# Side-chain replacements in an antibody against L-rhamnose mutarotase

A glutamine on a helix of L-rhamnose mutarotase sits at the heart of the site considered here. Its amide can both give and accept hydrogen bonds, and around it lie aromatic rings, glutamates and a loop bearing a leucine. The binder is an antibody Fv, made of a heavy and a light variable domain. All structures and outcomes here come from computation, and none from measurement.

Target sequence: MKRKAFLIESKPGLSEEYKKRHNPIWPELKQELKKHGVCNYSIFLHENSESLFGYFEVEDEALFEKLGESEVMQQWWGYMTEVLVCESDQSLKAKEEMLSEVFHLD

Starting design: VH: EVQLVQSGAEVKKPGSSVKVSCKASGYTFSRFNYSWVRQAPGQGLEWMGEIFPYFDTAYYAQKFQGRVTITADESTSTAYMELSSLRSEDTAVYYCARSLLAYQALLYWGQGTLVTVSS VL: NFMLTQPHSVSESPGKTVTISCTRSSGSIDPDGVQWYQQRPGSAPTTVIYRGDKRMSGVPDRFSGSIDSSSNSASLTISGLKTEDEADYYCQSYDKSLRALVFGGGTKLTVL

Folding the sequences together gives this model.
């Protein structure tokens, strides 16, 4: 198991909509995530900054890298850009920072 | 496999309407967007509009506002494009295509439907 | 509001390499937002490149896409040309302000 974490930011005032869209996520998206070995996936909101911290685990990094080719996953990313800060005003890609692990306890 | 199968060719008179269907198979219909693109004889590709069946929300190219209606029926996995007040200039092949919100790409195309408008 | 400009036609010999350009008239070209479509005579278009440089499944690796931000353009490069590559090629981007897809005018590729 490899642990991964990321930081993203919702657009001002749209973190509640972000939450609504994940509760529930699409059944097809859940299936794609599990097919690509994603498990223990949680996303946490820091309400003051509207920052979102995601954590998940992957069984196989090579398998996980193929998730980016999933058309369902790409559709979900496009759907979510309506509520996320993107790389630029013209970008259809959410601004995302992968985080380094500094501590782990089994 | 992803497939988009369109209705057959039509011959129409000026002033009438045409409704072209696009039946999707091989995936969940409502999770993707469907665009309509036309091509007049010897001409390039022209985008007409799209629908996201999940929200039942359609967007239209400005040129076709008021003449085109794009709809979807999730129960039959079918998208529709209706063009009204037909003119001879509307003679074209009409394509449906499955698109993605992320980058607005048309990844899969129907076979096309020829609509001929003649008196 | 922007236009995508393509050369009207290009030609090259079998086995050679051709590059088809697609220049955006205003605003910055989106490196993830350019698609390329192939249309053989009498056939529906098919997608060969999406997101600037991604090949669709089943497209030979001799097809490649690239973006040049300094010239505000995209390119489709086809190496090892075959006679079956003879087709019309269209680039496409999205105009976010109009919520509309924009196609280039198309390029007829002749393989001589």

Numbering is sequential along each chain and follows no antibody scheme. Binder residues are marked heavy or light.

The central glutamine is target Gln75, which hydrogen-bonds to heavy Asn33 and to the backbone of heavy Leu101. Target Glu28 and Glu71 each pair with a heavy-chain arginine, target Tyr79 meets the rings of CDR-H2, and CDR-L3 reaches the target loop at Asp89. Each step modifies the best design so far, called the reference, and is judged against it.

## Step 1: heavy Gln104 to Trp

Heavy Gln104, in CDR-H3, only grazes target Leu92. With tryptophan in its place, computed binding is about the same, and the starting design remains the reference.

The indole does pack against target Leu92. A new hydrophobic contact need not bring a net gain, perhaps because accommodating a large ring has its own cost.

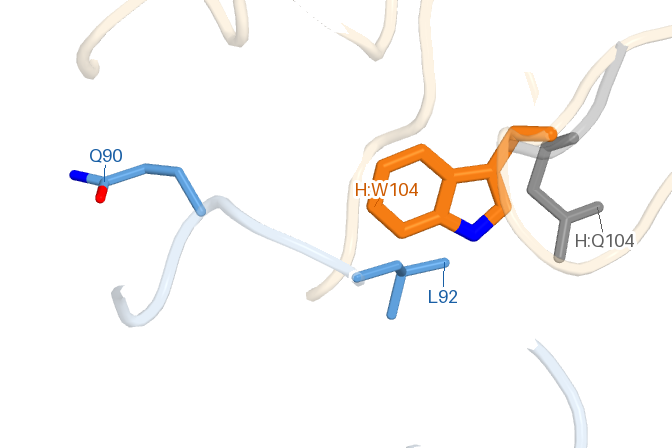
Heavy Gln104 to Trp beside target Gln90 and Leu92, with the old side chain gray, the new one orange and target residues blue. Throughout, dashed lines are the polar contacts of just the one model drawn; the text counts only contacts that most of the models share.

## Step 2: heavy Thr28 to Ser and heavy Tyr54 to Phe

Heavy Thr28 in CDR-H1 touches and hydrogen-bonds to target Glu28, while heavy Tyr54 in CDR-H2 rests against target Tyr79. The predicted effect of replacing them with serine and phenylalanine is positive, and both enter the reference.

The new residues keep those contacts, and heavy Phe52 now meets target Trp26. Shedding a methyl and a hydroxyl may let the loops settle more closely, but neither replacement can be credited alone.

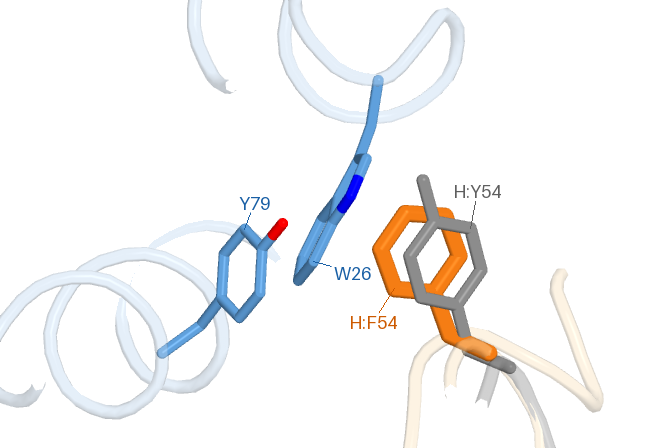
Heavy Tyr54 to Phe, with target Trp26 and Tyr79.

## Step 3: heavy Arg31 to Gly

In CDR-H1, heavy Arg31 lies against target Trp26 and Glu28, forms a salt bridge with the latter, and hydrogen-bonds through its backbone to target Gln75. Glycine makes the modelled interaction much weaker and is set aside.

The variant has no reliable pose from which to read contacts. Glycine removes charge and packing surface together and also loosens the backbone, so any of these could explain the loss.

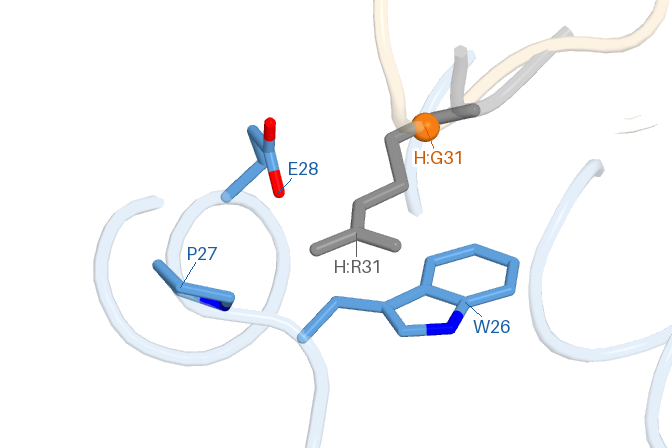
Heavy Arg31 to Gly, near target Trp26, Pro27 and Glu28.

## Step 4: heavy Leu101 to His

Heavy Leu101 in CDR-H3 covers target Gln75, Gly78 and Tyr79, and its backbone bonds to Gln75. Computed binding goes down with histidine, so leucine stays.

Histidine keeps the backbone bond and adds a hydrogen bond to target Glu82, but gives up leucine's packing. Heavy Phe52 also loses target Trp26, and light Tyr94 and Lys96 lose target Leu92. A helical glycine leaves a shallow hollow that leucine probably fills better than a flat, polar ring.

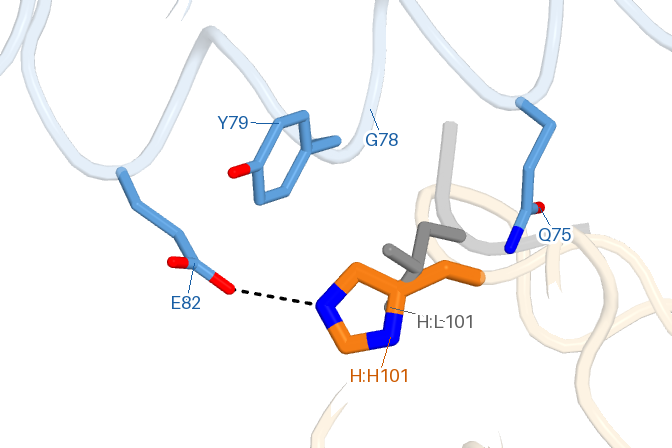
Heavy Leu101 to His, with target Gln75, Gly78, Tyr79 and Glu82.

## Step 5: heavy Arg98 to His

At the base of CDR-H3, heavy Arg98 forms a salt bridge with target Glu71. The histidine variant is less likely to bind, by the model, and the reference is unchanged.

Its placement on the target is uncertain. Histidine is shorter than arginine and mostly uncharged at neutral pH, so it probably cannot sustain the salt bridge.

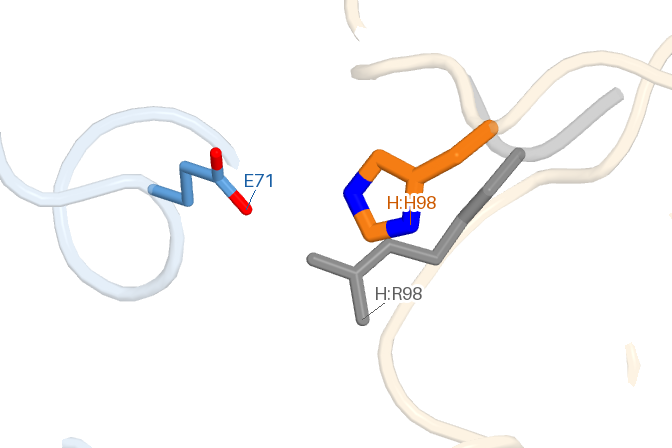
Heavy Arg98 to His, beside target Glu71.

## Step 6: heavy Leu100 to Arg

Heavy Leu100, also in CDR-H3, packs against target Glu71 and Gln74. Arginine here is predicted to be strongly deleterious and is not kept.

No dependable pose emerges. A nearby glutamate might seem to invite a positive charge, but target Glu71 already has heavy Arg98 as a partner. Another arginine may crowd that pair and sacrifice leucine's fit against the methylene groups of the target's polar side chains.

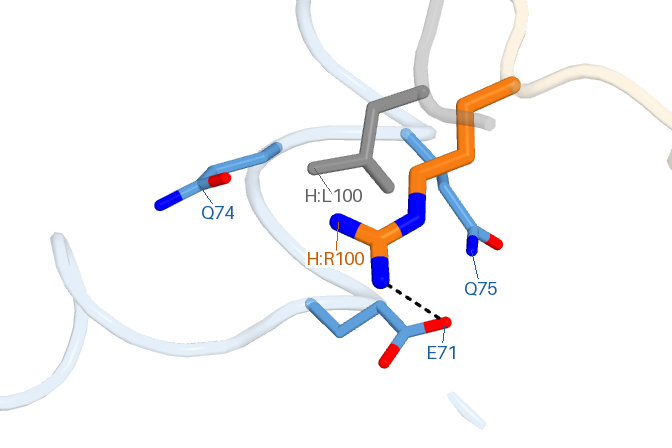
Heavy Leu100 to Arg, with target Glu71, Gln74 and Gln75.

## Step 7: heavy Phe32 to Leu

The ring of heavy Phe32 in CDR-H1 spans target Glu71, Val72 and Gln75. With leucine, computed binding falls sharply, and the reference keeps phenylalanine.

The model cannot place this variant with confidence. Since leucine is also hydrophobic, the result suggests that this turn of the target helix needs the breadth and flatness of a ring.

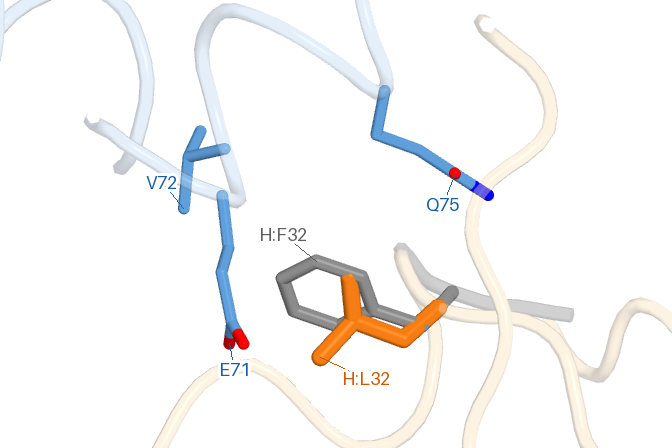
Heavy Phe32 to Leu, near target Glu71, Val72 and Gln75.

## Step 8: heavy Ala102 to His

Heavy Ala102 in CDR-H3 makes only glancing contact with target Gln74, Gly78 and Leu92. The predicted effect of histidine is negative, so alanine remains.

Histidine packs against target Gly78 and Leu92 and hydrogen-bonds to the Leu92 backbone. These added contacts do not explain the decline. The larger ring may strain the loop, or pay more to shed water than it recovers.

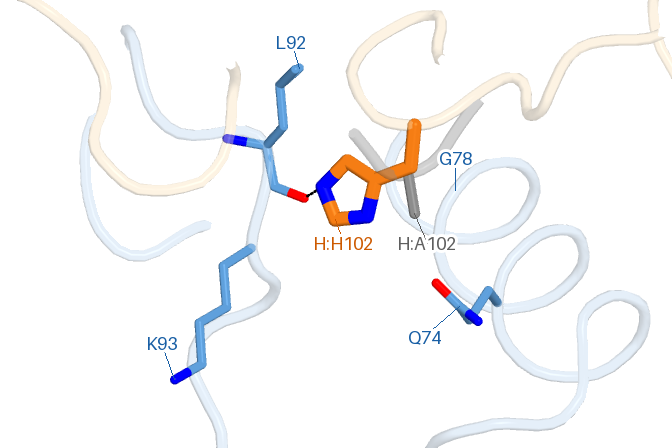
Heavy Ala102 to His, among target Gln74, Gly78, Leu92 and Lys93.

## Step 9: heavy Phe52 to Asp

Heavy Phe52 in CDR-H2 leans on target Trp26. Aspartate leaves the design far less likely to bind, by the model, and is dropped.

The resulting pose is too uncertain to interpret. A short carboxylate is probably a poor neighbor for tryptophan, offering little nonpolar surface and a charge that is costly to bury.

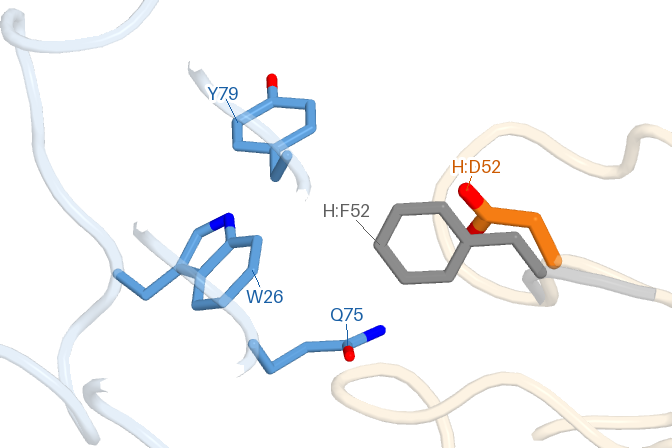
Heavy Phe52 to Asp, with the variant laid onto the reference pose beside target Trp26, Gln75 and Tyr79.

## Step 10: heavy Arg31 to Ile

Heavy Arg31 still supplies its salt bridge to target Glu28, its packing against Trp26 and Glu28, and its backbone bond to Gln75. With isoleucine the modelled interaction gets stronger, and this variant becomes the reference.

The salt bridge is gone, but the packing and backbone bond survive, and light Arg51 gains a hydrogen bond to the backbone of target Gly68. Read alongside the glycine result, this suggests that the position needs nonpolar bulk more than charge. An exposed salt bridge often contributes little because water competes for both partners.

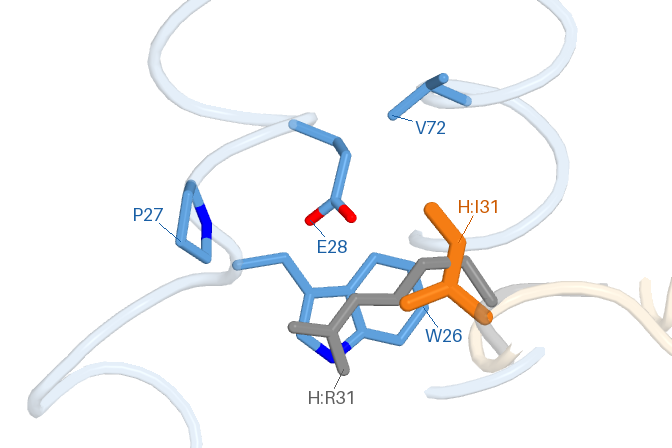
Heavy Arg31 to Ile, with target Trp26, Pro27, Glu28 and Val72.

## Step 11: heavy Tyr103 to Lys and heavy Tyr108 to Phe

Both tyrosines belong to CDR-H3. Heavy Tyr103 brushes target Gln74 and Leu92, while heavy Tyr108 touches and hydrogen-bonds to target Glu71. Together, lysine and phenylalanine are predicted to be deleterious, and neither is carried forward.

Heavy Lys103 bonds to the backbone of target Gln90, and heavy Phe108 keeps its packing without the hydrogen bond. Heavy Ala102 gains contact with target Leu92, but heavy Tyr27 loses target Gln31 and Val72, and heavy Leu100 loses target Glu71. The missing hydroxyl is a plausible cause, though it cannot be separated from the lysine.

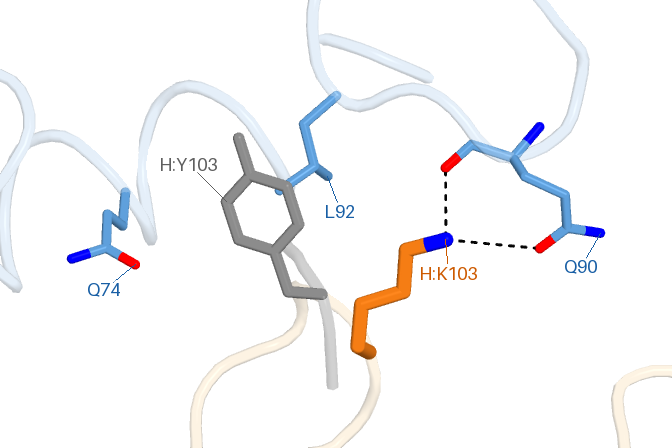
Heavy Tyr103 to Lys, near target Gln74, Gln90 and Leu92.

## Step 12: heavy Ser99 to Leu

Heavy Ser99 in CDR-H3 scarcely reaches target Gln75. Computed binding goes up with leucine, which joins the reference.

Leucine has just as little contact with the target. Its neighbor heavy Leu100 now packs against target Gln75, while light Arg51 loses its hydrogen bonds to target Gly68 and Gln74. Direct contacts do not account for the gain, which may come from better support for the shape of CDR-H3.

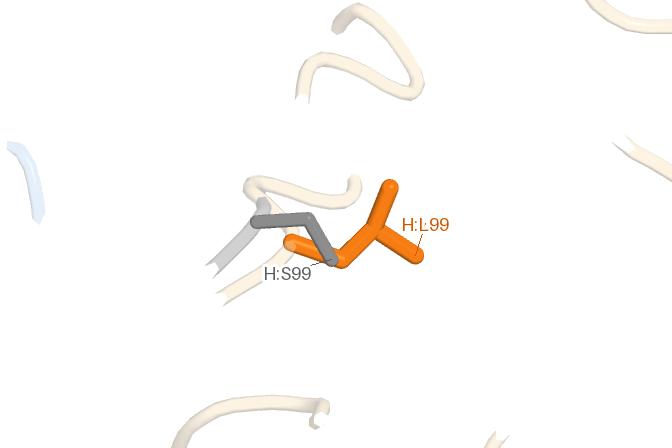
Heavy Ser99 to Leu, with no target residue close enough to be drawn.

## Step 13: heavy Asn33 to Gln

Heavy Asn33 in CDR-H1 hydrogen-bonds to target Gln75, and glutamine carries the same amide one methylene farther out. The predicted effect is strongly negative, so asparagine stays.

The hydrogen bond gives way to a faint contact. Heavy Leu101 also loses its packing against target Gln75, and heavy Phe54 parts from target Tyr79. The longer side chain probably overshoots its partner and disturbs the surrounding fit.

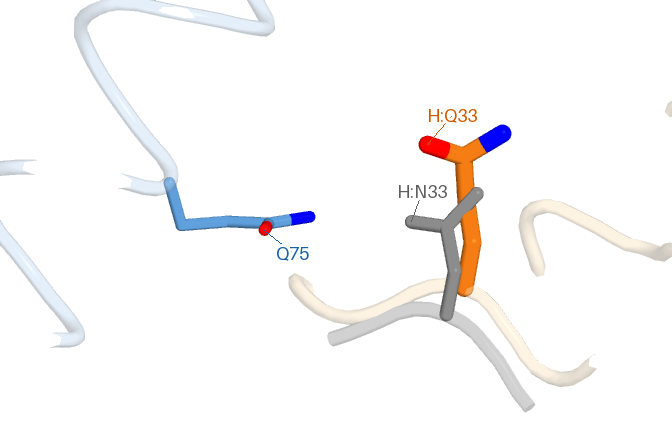
Heavy Asn33 to Gln, beside target Gln75.

## Step 14: heavy Ala102 to Leu

In the current reference, heavy Ala102 rests against target Gln74. The modelled interaction gets weaker with leucine, and the reference stands.

Leucine reaches target Gln74, Trp77 and Gly78, but heavy Phe54 loses target Tyr79. Histidine and leucine differ in polarity, yet both add local contacts and lower computed binding. Size is therefore the likelier problem, with extra bulk perhaps propping the surfaces apart.

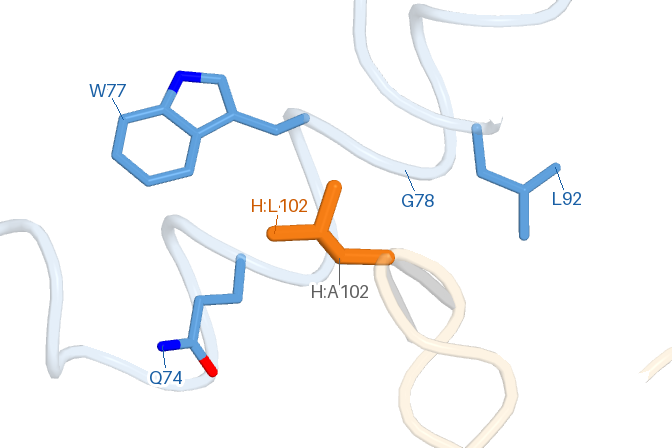
Heavy Ala102 to Leu, among target Gln74, Trp77, Gly78 and Leu92.

## Step 15: heavy Leu101 to Val and light Lys96 to Tyr

Heavy Leu101 covers target Gln75, Gly78 and Tyr79. Light Lys96, in CDR-L3, hydrogen-bonds to the backbone of target Asp89 and Ser91 and lies along Gln90 and Leu92. With valine and tyrosine, computed binding drops steeply, and both are discarded.

Valine retains the backbone bond to target Gln75 and most of the packing, but falls short of Tyr79. Tyrosine keeps lysine's packing without its hydrogen bonds, and light Tyr94 loses target Leu92. Either replacement, or both, could be responsible.

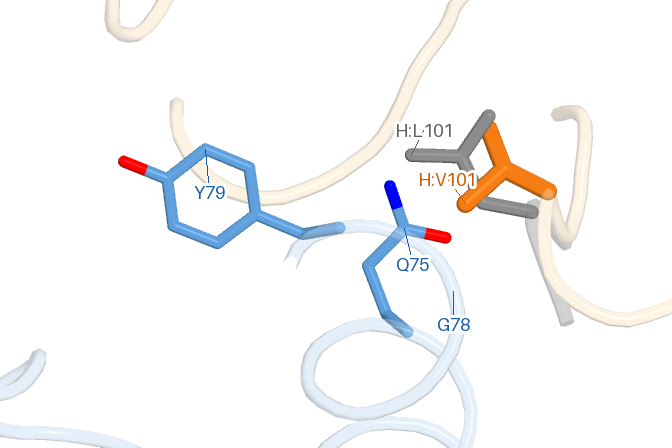
Heavy Leu101 to Val, with target Gln75, Gly78 and Tyr79.

## Step 16: heavy Phe54 to Tyr

Heavy Phe54 now contacts target Trp26 and Tyr79. Restoring the original tyrosine is predicted to be neutral, and phenylalanine remains in the reference.

Tyrosine packs against target Trp26 but no longer Tyr79, so the position appears to accept either ring. This hints that heavy Ser28 mattered in step 2, although the design has changed too much since then to be sure.

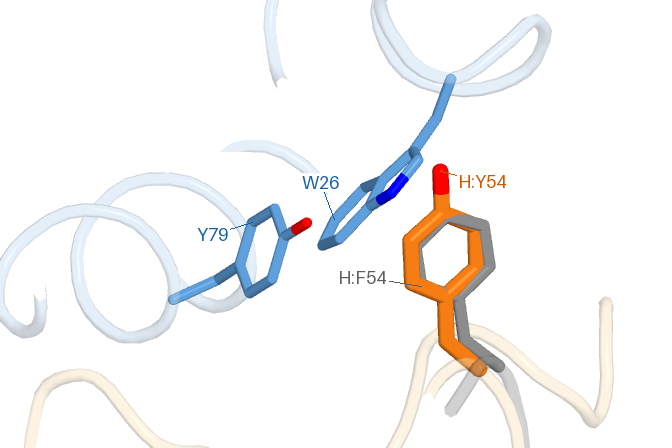
Heavy Phe54 to Tyr, near target Trp26 and Tyr79.

## Step 17: light Gly33 to Leu

Light Gly33 in CDR-L1 has no consistent contact with the target. The leucine variant is more likely to bind, by the model, and takes over as the reference.

The new side chain packs against target Leu92, probably filling vacant space with nonpolar surface. Reaching the same residue from heavy positions 102 and 104 brings no predicted gain, so the direction of approach seems to matter.

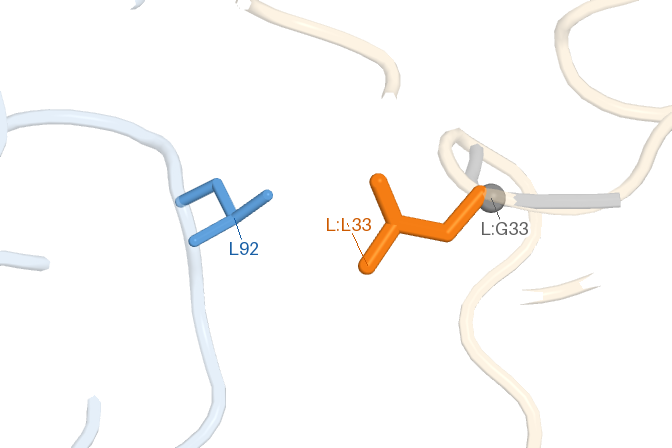
Light Gly33 to Leu, beside target Leu92.

## Step 18: heavy Phe55 to Thr

Heavy Phe55 in CDR-H2 sits against target Tyr79. Threonine is predicted to be beneficial and is carried forward.

It only skims target Tyr79, so the contacts offer no direct explanation. With heavy Phe52 and Phe54 close by, a smaller residue may relieve crowding among the rings.

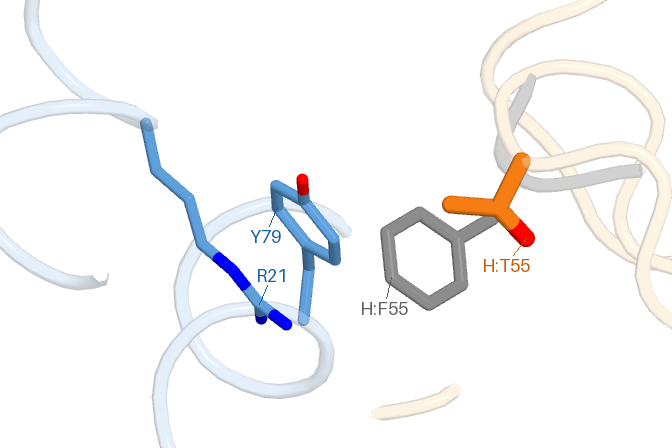
Heavy Phe55 to Thr, with target Arg21 and Tyr79.

## The resulting design

The best design overall is the reference after step 18. It combines heavy Thr28 to Ser, Arg31 to Ile, Tyr54 to Phe, Phe55 to Thr and Ser99 to Leu with light Gly33 to Leu. Its modelled interaction is far stronger than that of the start, and its interface is predicted with confidence.

Final design: VH: EVQLVQSGAEVKKPGSSVKVSCKASGYSFSIFNYSWVRQAPGQGLEWMGEIFPFTDTAYYAQKFQGRVTITADESTSTAYMELSSLRSEDTAVYYCARLLLAYQALLYWGQGTLVTVSS VL: NFMLTQPHSVSESPGKTVTISCTRSSGSIDPDLVQWYQQRPGSAPTTVIYRGDKRMSGVPDRFSGSIDSSSNSASLTISGLKTEDEADYYCQSYDKSLRALVFGGGTKLTVL

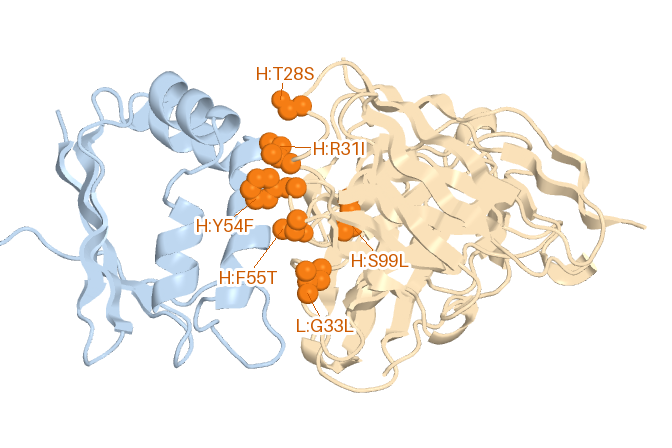
The whole final complex, with the target pale blue, the binder pale orange and the side chains that differ from the start as orange spheres.

## What this target wants from a binder

The predictions favor a close fit along the helix bearing target Gln75. Heavy position 33 needs the short amide of asparagine, heavy 32 an aromatic ring, and heavy 100 and 101 the nonpolar shape of leucine. Target Glu71 is best served by heavy Arg98, possibly helped by the hydroxyl of heavy Tyr108. Within CDR-H3, the model prefers a small residue at heavy 102 and leucine over serine at heavy 99.

Around target Trp26 and Tyr79, the predictions favor isoleucine at heavy 31, rings at heavy 52 and 54, and the smaller threonine at heavy 55. At the loop carrying target Leu92, they favor leucine at light 33, and the backbone hydrogen bonds made by light Lys96 may be worth preserving.

By the same predictions, the things to avoid are charge at heavy 52 or 100, histidine at heavy 98 or 101, glycine at heavy 31, extra length at heavy 33 and bulk at heavy 102. An added contact appears to help only when it leaves the fit around target Gln75 intact.